How does a binder grip exposed strands where small hydrophobic side chains lie among arginines and polar loops? It must bury the greasy parts while offering partners to the polar groups it takes out of water. That is the problem posed by UPF0235 protein C1280_30155, from Planctomycetia.

Target sequence: MAAAVTAHAEGCTLAVRVQPKAKKNAVLGERASALRVSVTAPPEDGRANDAVLALLCDHFKLQRSQLALLSGQTNRNKVILVRGVTPQQLADLIPASDGDD

Starting minibinder, 93 residues: SEAKRERRFEREVREMLREDFPQFLDVAPQLIDIIIRGGTRADLIALLSKNHPKASPDTIQTVAIHIPFIRAQVDEEMEEEEAAEGGEGGENQ

Predicted starting complex, target first:
Amino acid sequence: MAAAVTAHAEGCTLAVRVQPKAKKNAVLGERASALRVSVTAPPEDGRANDAVLALLCDHFKLQRSQLALLSGQTNRNKVILVRGVTPQQLADLIPASDGDD
Amino acid sequence: SEAKRERRFEREVREMLREDFPQFLDVAPQLIDIIIRGGTRADLIALLSKNHPKASPDTIQTVAIHIPFIRAQVDEEMEEEEAAEGGEGGENQ
């Protein structure tokens, strides 16, 4: 199971590290027990959180209602609830690290 | 260095608590110390439950997940800084 994913009563939680002010919105891969994602929005902007959630919906084929930000409102390190999927289902869709090393 | 890593970890945890869970700031030093000393998520849950019995289990679990996650990210960032070693490229020329 990918280290970014933890079991939860409603599904699982996903640890996400956000790189704000990037050139595009993208899922980058797992590193240091977090899924790395980039967004173009500034980090303090509520739109950054919306962009992260939308990106996760697109990548994991989820409905927006399945996602809730549990912590990290203004922090790059976010814990996100993913409802209705098993930890294994989510982990299977997490890309390996971006290949830096 | 370990001291630099610990200071950054403490700063990040306090920021997360101040923003998302200000009710837990009263035990921030203890939460931080648990992870520095090699404690586990179960140790964090126990401390939070004891000091804040009215907090929901879901809230306590979220904090107990987020704090070790912060530690892992701080450790990774410090490893990157050590590998880069010469600081940042200046203007990225």
């Amino acid at each position: 199971m990918a280290a970014a994913v933890t079991a939860h009563a409603e599904g699982c939680t996903l640890a996400v590290r956000v790189q704000p002010k990037a050139k595009k919105n993208a899922v980058l891969g797992e590193r240091a027990s977090a899924l790395r994602v980039s967004v173009t929005a500034p980090p303090e902007d509520g739109r950054a959180n919306d962009a992260v959630l939308a990106l996760l919906c697109d990548h994991f084929k989820l409905q927006r209602s399945q996602l809730a930000l549990l912590s990290g409102q203004t922090n790059r390190n976010k814990v996100i609830l993913v409802r209705g999927v098993t930890p294994q289902q989510l982990a299977d869709l997490i890309p390996a690290s971006d290949g830096d090393d | 260095s370990e001291a630099k890593r610990e200071r950054r970890f403490e700063r990040e945890v306090r920021e997360m608590l101040r923003e998302d869970f200000p009710q837990f700031l009263d035990v921030a030093p203890q939460l931080i110390d648990i992870i520095i000393r090699g404690g586990t998520r179960a140790d964090l849950i126990a401390l939070l439950s004891k000091n804040h019995p009215k907090a929901s289990p879901d809230t306590i679990q979220t904090v107990a997940i987020h704090i070790p996650f912060i530690r892992a990210q701080v450790d990774e960032e410090m490893e990157e800084e050590e590998a880069a070693e010469g600081g940042e490229g200046g203007e990225n020329q």

Every structure and every effect on binding here comes from computation, not experiment. Each round mutates the parent sequence, the best design up to that point, and is compared with it.

## Round 1: F69N

Q: Binder Phe69, on helix 4, rests against target Ala15, Val16, Ala34, Asn77, Lys78 and Val79. Which way does F69N shift predicted affinity?

A: Downward. Asn69 trades that packing for a hydrogen bond to the target's Ser33 backbone. A small amide probably cannot cover this largely nonpolar patch.

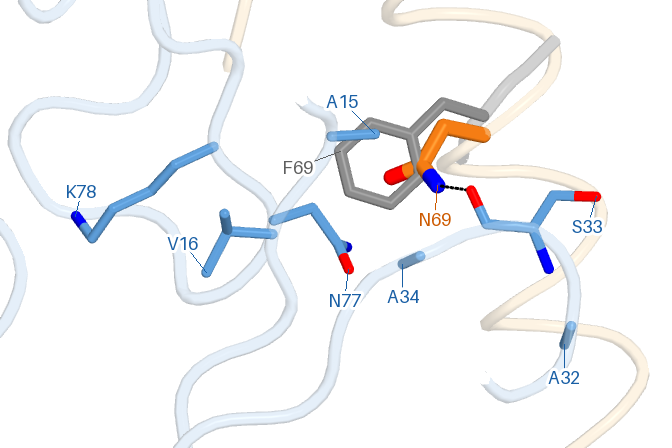
F69N is shown with the old side chain gray, the new one orange, and target residues including Ala15, Ser33 and Ala34 blue. Dashes in these pictures mark polar contacts in a single prediction; the text counts only contacts that most of the models share.

## Round 2: E12F/F69Y/Q73M

Q: Binder Glu12, on helix 1, grazes target Asn75 and Asn77. Phe69 covers its patch, while binder Gln73 meets target Arg17, Asn77 and the Ala32 backbone. Does E12F/F69Y/Q73M push affinity up or down?

A: Sharply down, in the prediction. Phe12 only brushes target Asn75, Tyr69 keeps just Ala15, and Met73 just Asn77. Both helix 4 losses may contribute.

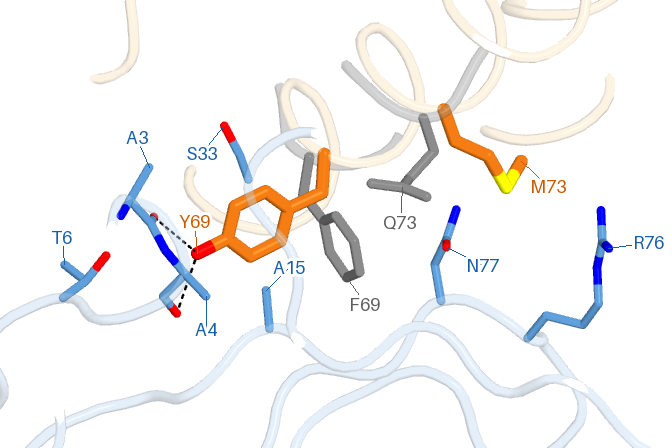
F69Y and Q73M appear with target Ala15, Ser33 and Asn77.

## Round 3: E76Q

Q: Binder Glu76, on helix 4, lies against target Arg31 and Ala32 and forms salt bridges with Arg31 and Arg36. Would E76Q make a stronger or weaker binder?

A: Neither; predicted binding is comparable, and the parent sequence stays. Gln76 keeps the packing without the salt bridges, suggesting that they add little.

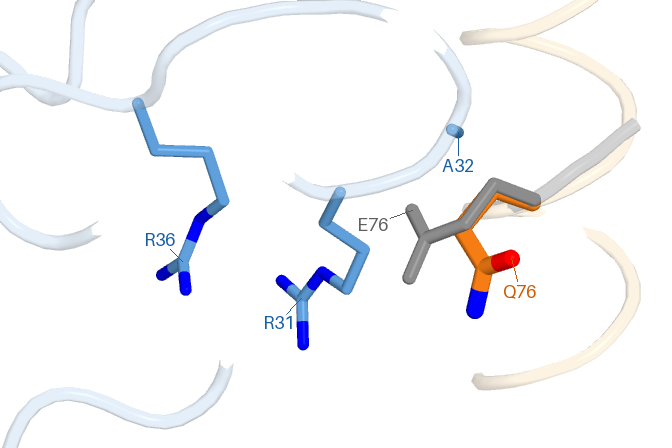
E76Q appears with target Arg31, Ala32 and Arg36.

## Round 4: F21Y

Q: Phe21, in a binder loop, leans on target Ser71. Is F21Y expected to increase affinity?

A: No change is expected, and Phe21 stays. Tyr21 keeps that contact and hydrogen-bonds to the target's Leu70 backbone, perhaps only repaying the cost of stripping water from its hydroxyl.

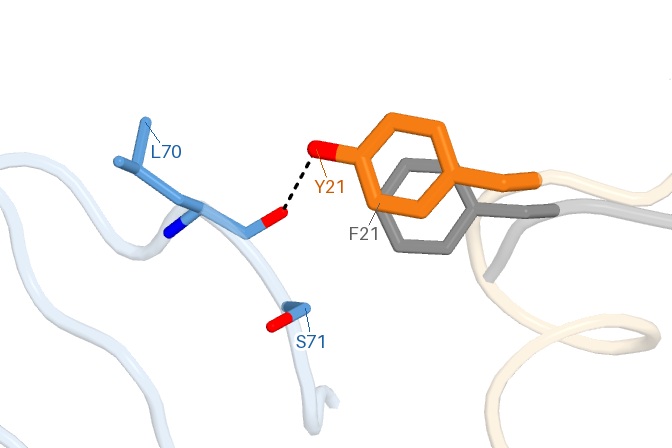
F21Y is drawn beside target Leu70 and Ser71.

## Round 5: E76D/M78A

Q: Binder Glu76 pairs with target Arg31 and Arg36, while Met78 on the same helix has no lasting target contact. In which direction does E76D/M78A move affinity?

A: Upward, by prediction, and both mutations join the parent sequence. The shorter Asp76 keeps its packing and the bridge to target Arg31 but loses Arg36; Ala78 makes no steady contact. The contacts do not explain the gain, and neither mutation can be credited alone.

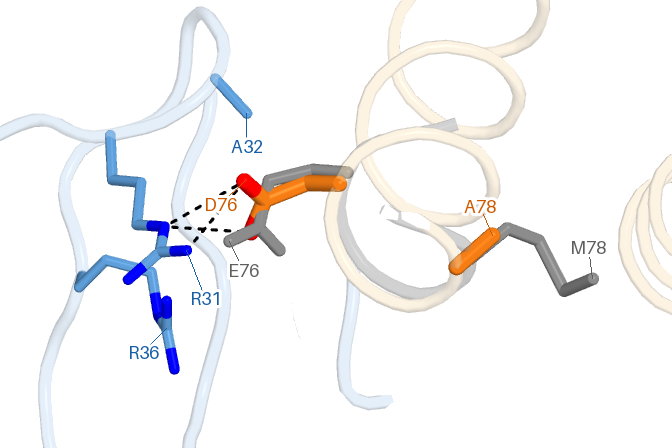
E76D/M78A is shown with target Arg31, Ala32 and Arg36.

## Round 6: F69Y

Q: Binder Phe69 still spans the patch around target Ala15, Ala34 and Val79. Does F69Y alone send affinity up or down?

A: Down, as modelled. Tyr69 retains only target Ala15. Its added hydroxyl probably makes the ring harder to seat on this patch.

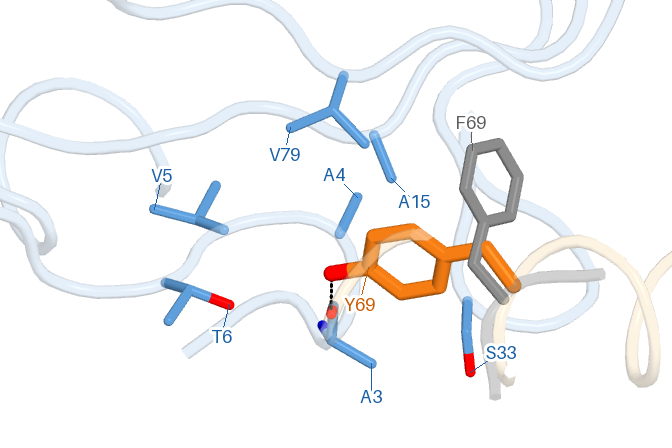
F69Y appears with target Thr6, Ala15, Ser33 and Val79.

## Round 7: E19L/D58E/F69Y

Q: Binder Glu19 (helix 1) and Asp58 (helix 4) hydrogen-bond to target Thr74 and His8, respectively, and Phe69 occupies its patch. Would E19L/D58E/F69Y strengthen or weaken binding?

A: Predicted binding is much weaker. Leu19 loses the bond to target Thr74, and Glu58 leaves His8 to approach the like-charged target Glu10. Here Tyr69 keeps much of the packing and adds backbone hydrogen bonds, so the other two mutations plausibly share the cost.

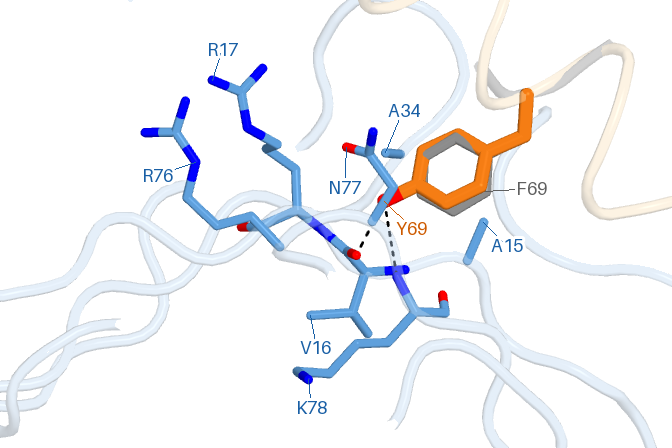
F69Y is drawn among target Ala15, Val16, Arg17 and Lys78.

## Round 8: F21H

Q: Binder Phe21 touches target Ser71 without a hydrogen bond. Should F21H raise affinity?

A: Yes, an increase is expected, and His21 is carried forward. It both touches and hydrogen-bonds to target Ser71, while binder Asp20 gains contacts with target Gly72 and Gln73. A compact polar ring seems to suit this edge better than phenylalanine or tyrosine.

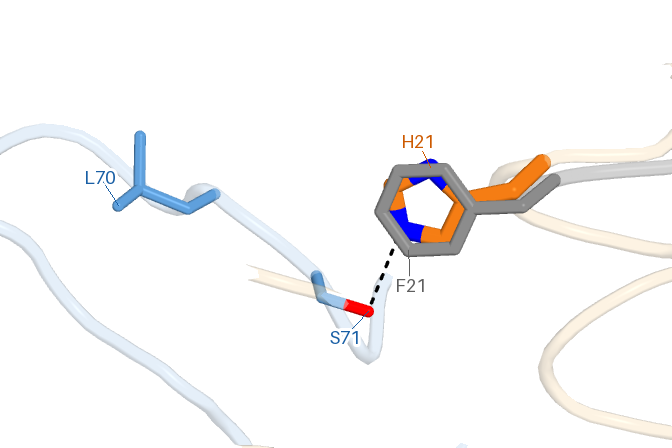
F21H appears beside target Leu70 and Ser71.

## Round 9: Q73M

Q: Binder Gln73 hydrogen-bonds to target Arg17 and the Ala32 backbone, and touches Asn77. Which way does Q73M shift affinity?

A: Downward; predicted affinity drops. Met73 lies against target Arg17, Arg76 and Asn77 but makes neither bond. This polar spot probably rewards an amide over packing alone.

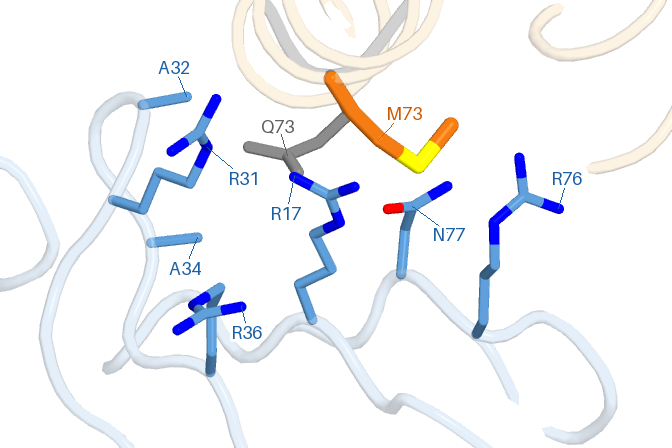
Q73M is shown with target Arg17, Ala32, Arg76 and Asn77.

## Round 10: E2R/I65T/D76F

Q: Binder Glu2 has no steady target partner, Ile65 sits on target Thr6 and Val79, and Asp76 pairs with target Arg31. Does E2R/I65T/D76F push affinity up or down?

A: Down, the prediction says. Arg2 stays unengaged, Thr65 merely skims target Thr6 and Thr13, and Phe76 packs without a salt bridge. Lost hydrophobic contact at binder position 65 is a plausible cause, though it is not isolated.

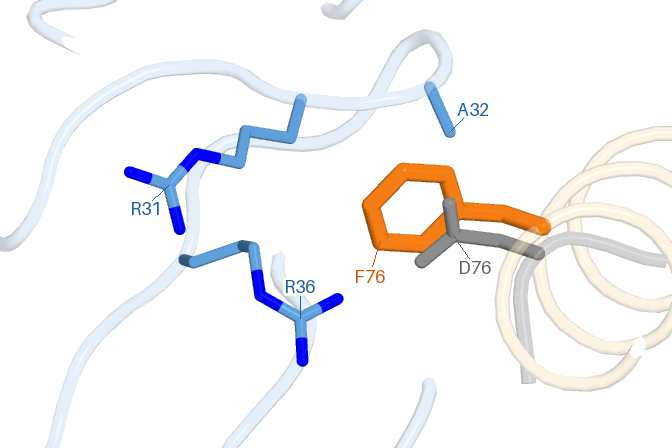
D76F appears with target Arg31, Ala32 and Arg36.

## Round 11: D20Q/Q73L

Q: Binder Asp20, on helix 1, hydrogen-bonds to the backbone of target Gly72 and Gln73. The binder's own Gln73 bonds to target Arg17 and Ala32. Would D20Q/Q73L give a stronger or weaker binder?

A: Far weaker, as computed. Gln20 touches only target Ser71, and Leu73 only target Asn77; binder His21 also loses its hydrogen bond. Disrupting two polar networks together likely accounts for the drop.

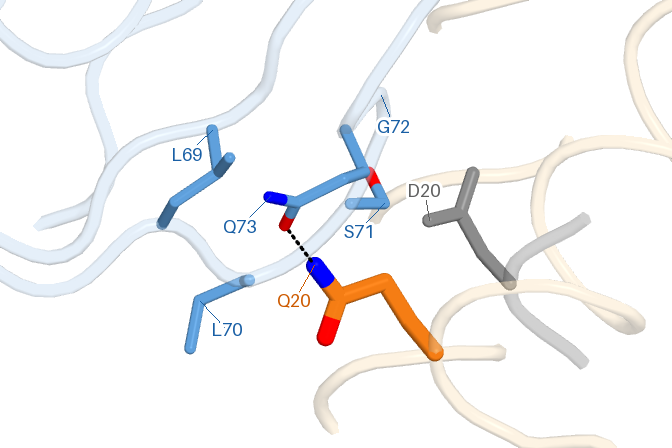
D20Q is drawn with target Ser71, Gly72 and Gln73.

## Round 12: H21I/H66I

Q: Binder His21 and His66 both hydrogen-bond to target Ser71, and His66, on helix 4, also bonds to the target's Asn77 backbone. Is H21I/H66I expected to increase affinity?

A: No; a large decrease is expected. Ile21 loses steady contact, and Ile66 only packs against target Asn77, Lys78 and Val79. Isoleucine's side chain cannot hydrogen-bond, which probably leaves the serine short of partners.

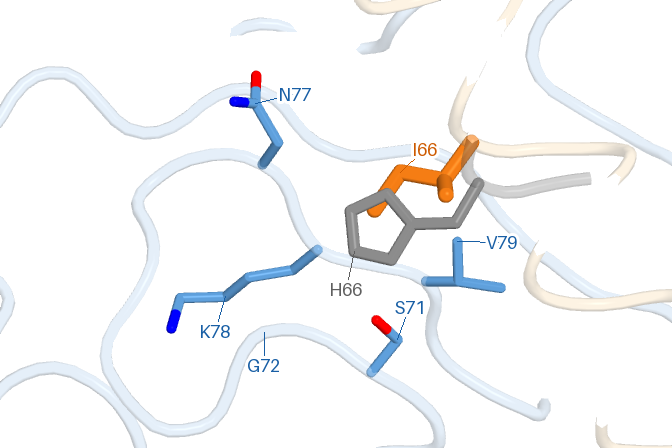
H66I appears with target Ser71, Asn77, Lys78 and Val79.

## Round 13: D58A

Q: In this parent sequence, binder Asp58 only grazes target His8. In which direction does D58A move affinity?

A: Neither; predicted affinity is about unchanged, and Asp58 stays. Ala58 has no steady target contact, suggesting that this one is dispensable.

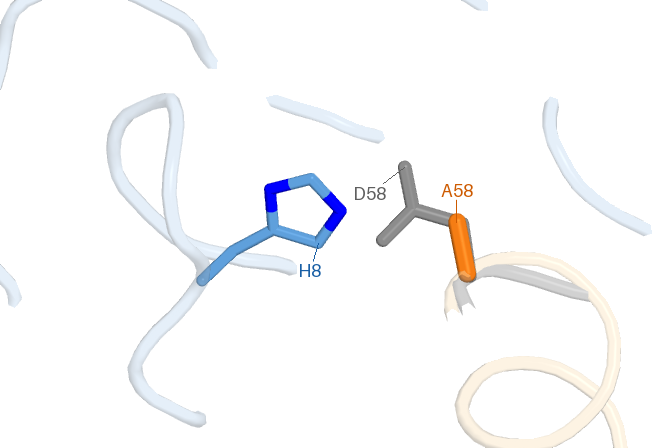
D58A is shown beside target His8.

## Round 14: D76Q

Q: Binder Asp76 forms a salt bridge with target Arg31 and touches Ala32. Does D76Q send affinity up or down?

A: Neither, it seems from the prediction, so Asp76 remains. Gln76 rests on both residues, again implying that charge here is optional.

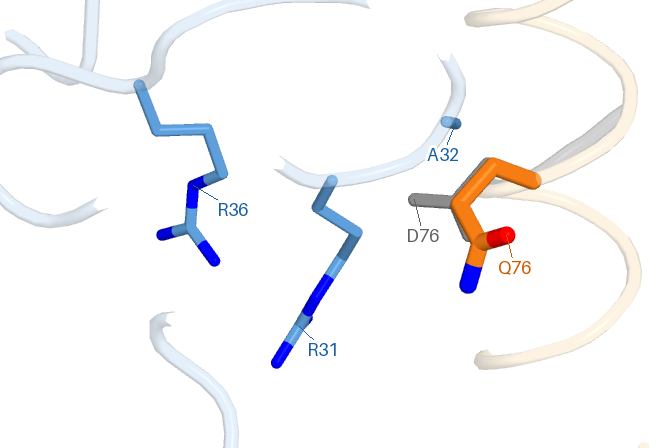
D76Q appears with target Arg31, Ala32 and Arg36.

## Round 15: E19N/I70L/E77D

Q: Binder Glu19 and Ile70 scarcely reach target Thr74 and Asn77, respectively, while binder Glu77 pairs with target Arg17 and Arg76. Would E19N/I70L/E77D make binding stronger or weaker?

A: Stronger, as modelled, and all three enter the parent sequence. Asn19 hydrogen-bonds to target Thr74, Leu70 settles against target Asn77, and Asp77 keeps only the Arg17 bridge. Firming up two marginal contacts may explain the gain, though the contributions cannot be separated.

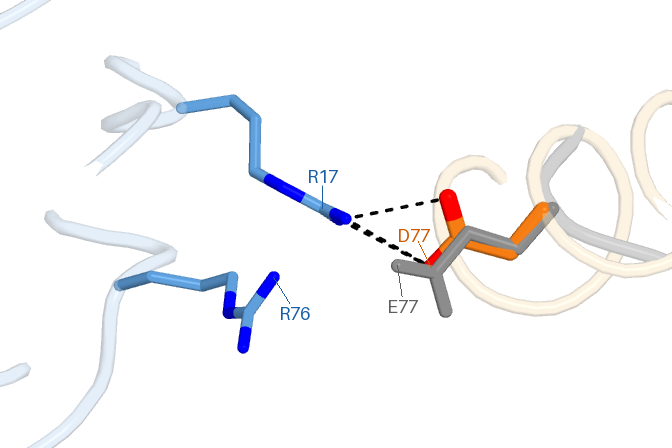
E77D is drawn with target Arg17 and Arg76.

## Round 16: D20E/H66R/D77A

Q: Binder Asp20 holds the target's Gly72 loop, His66 bonds to target Ser71 and Asn77, and Asp77 pairs with target Arg17. Should D20E/H66R/D77A raise affinity?

A: No; a steep fall is expected. The binder cannot be placed reliably, so no contacts explain it. Longer side chains at binder positions 20 and 66 might disrupt the fit around target Ser71.

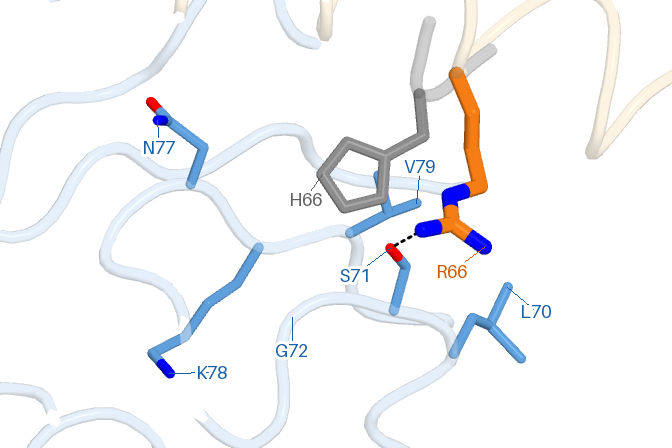
H66R appears with target Ser71, Asn77 and Val79.

## Round 17: N19D

Q: Binder Asn19 hydrogen-bonds to target Thr74. Which way does N19D shift affinity?

A: Neither way, by prediction, and Asn19 stays. Asp19 keeps the bond, presumably because both side chains offer an oxygen at similar reach.

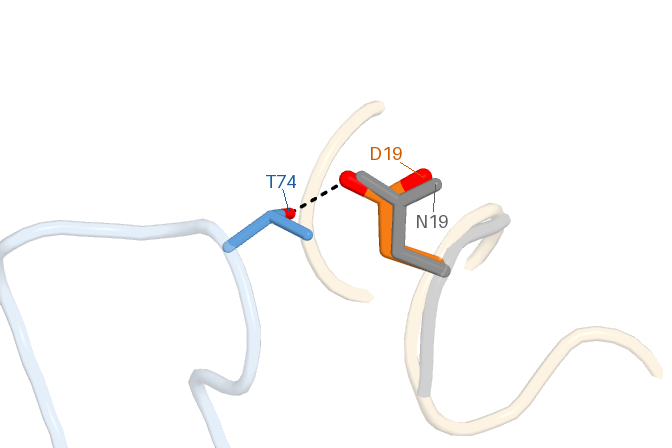
N19D is shown beside target Thr74.

## Round 18: D20W/T62I

Q: Binder Asp20 bonds to the backbone of target Gly72 and Gln73, and Thr62, on helix 4, touches target Leu70. Does D20W/T62I push affinity up or down?

A: Far down, as computed. Trp20 lies along the target loop without those bonds, while Ile62 still meets Leu70. Binder His21 and Ile65 also lose packing, so the bulky indole may disturb its neighbours, although T62I could contribute.

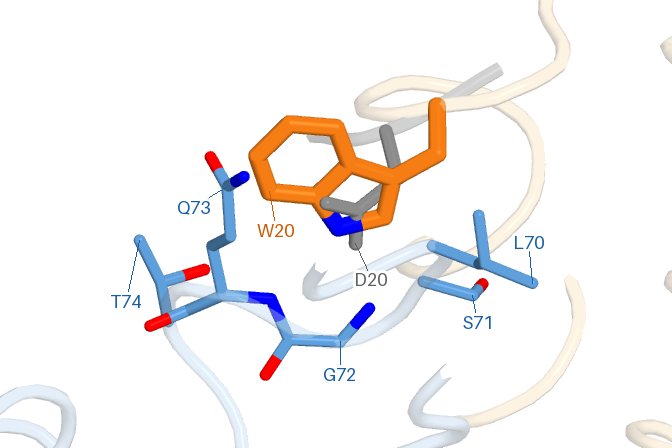
D20W appears with target Ser71, Gly72 and Gln73.

## What the target wants

The best design carries E19N/F21H/I70L/E76D/E77D/M78A. It is predicted to bind far better than the starting design, with a confidently modelled interface.

Final sequence: SEAKRERRFEREVREMLRNDHPQFLDVAPQLIDIIIRGGTRADLIALLSKNHPKASPDTIQTVAIHIPFLRAQVDDDAEEEEAAEGGEGGENQ

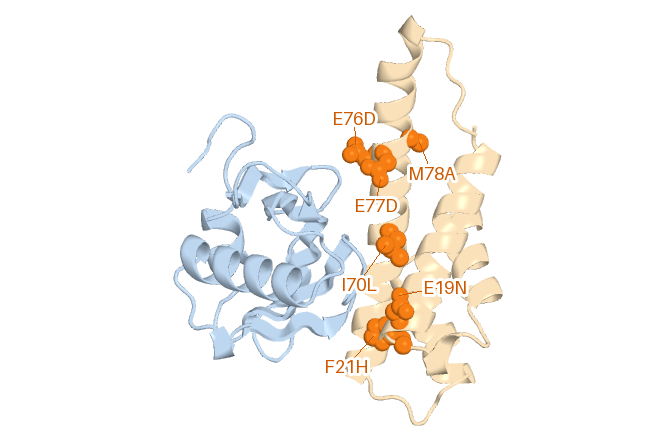
The final complex shows the target in pale blue, the binder in pale orange, and side chains changed from the start as orange spheres.

The predictions favor a hydrophobic centre on binder helix 4: Phe69 on the patch around target Ala15 and Val79, flanked by Ile65 and Leu70. Around it they favor hydrogen bonds, from binder His21 and His66 to target Ser71, from Asp20 to the target's Gly72 loop, and from binder Gln73 to target Arg17 and Ala32. Single mutations support the choices at 21, 69 and 73; evidence for the rest comes from combinations.

The binder's rim appears more tolerant, accepting Asn or Asp at 19, Ala at 58, and neutral Gln at 76. The predictions argue against Asn or Tyr at 69 and Met at 73, and, less directly, against enlarging Asp20 or replacing the two histidines with side chains that cannot hydrogen-bond.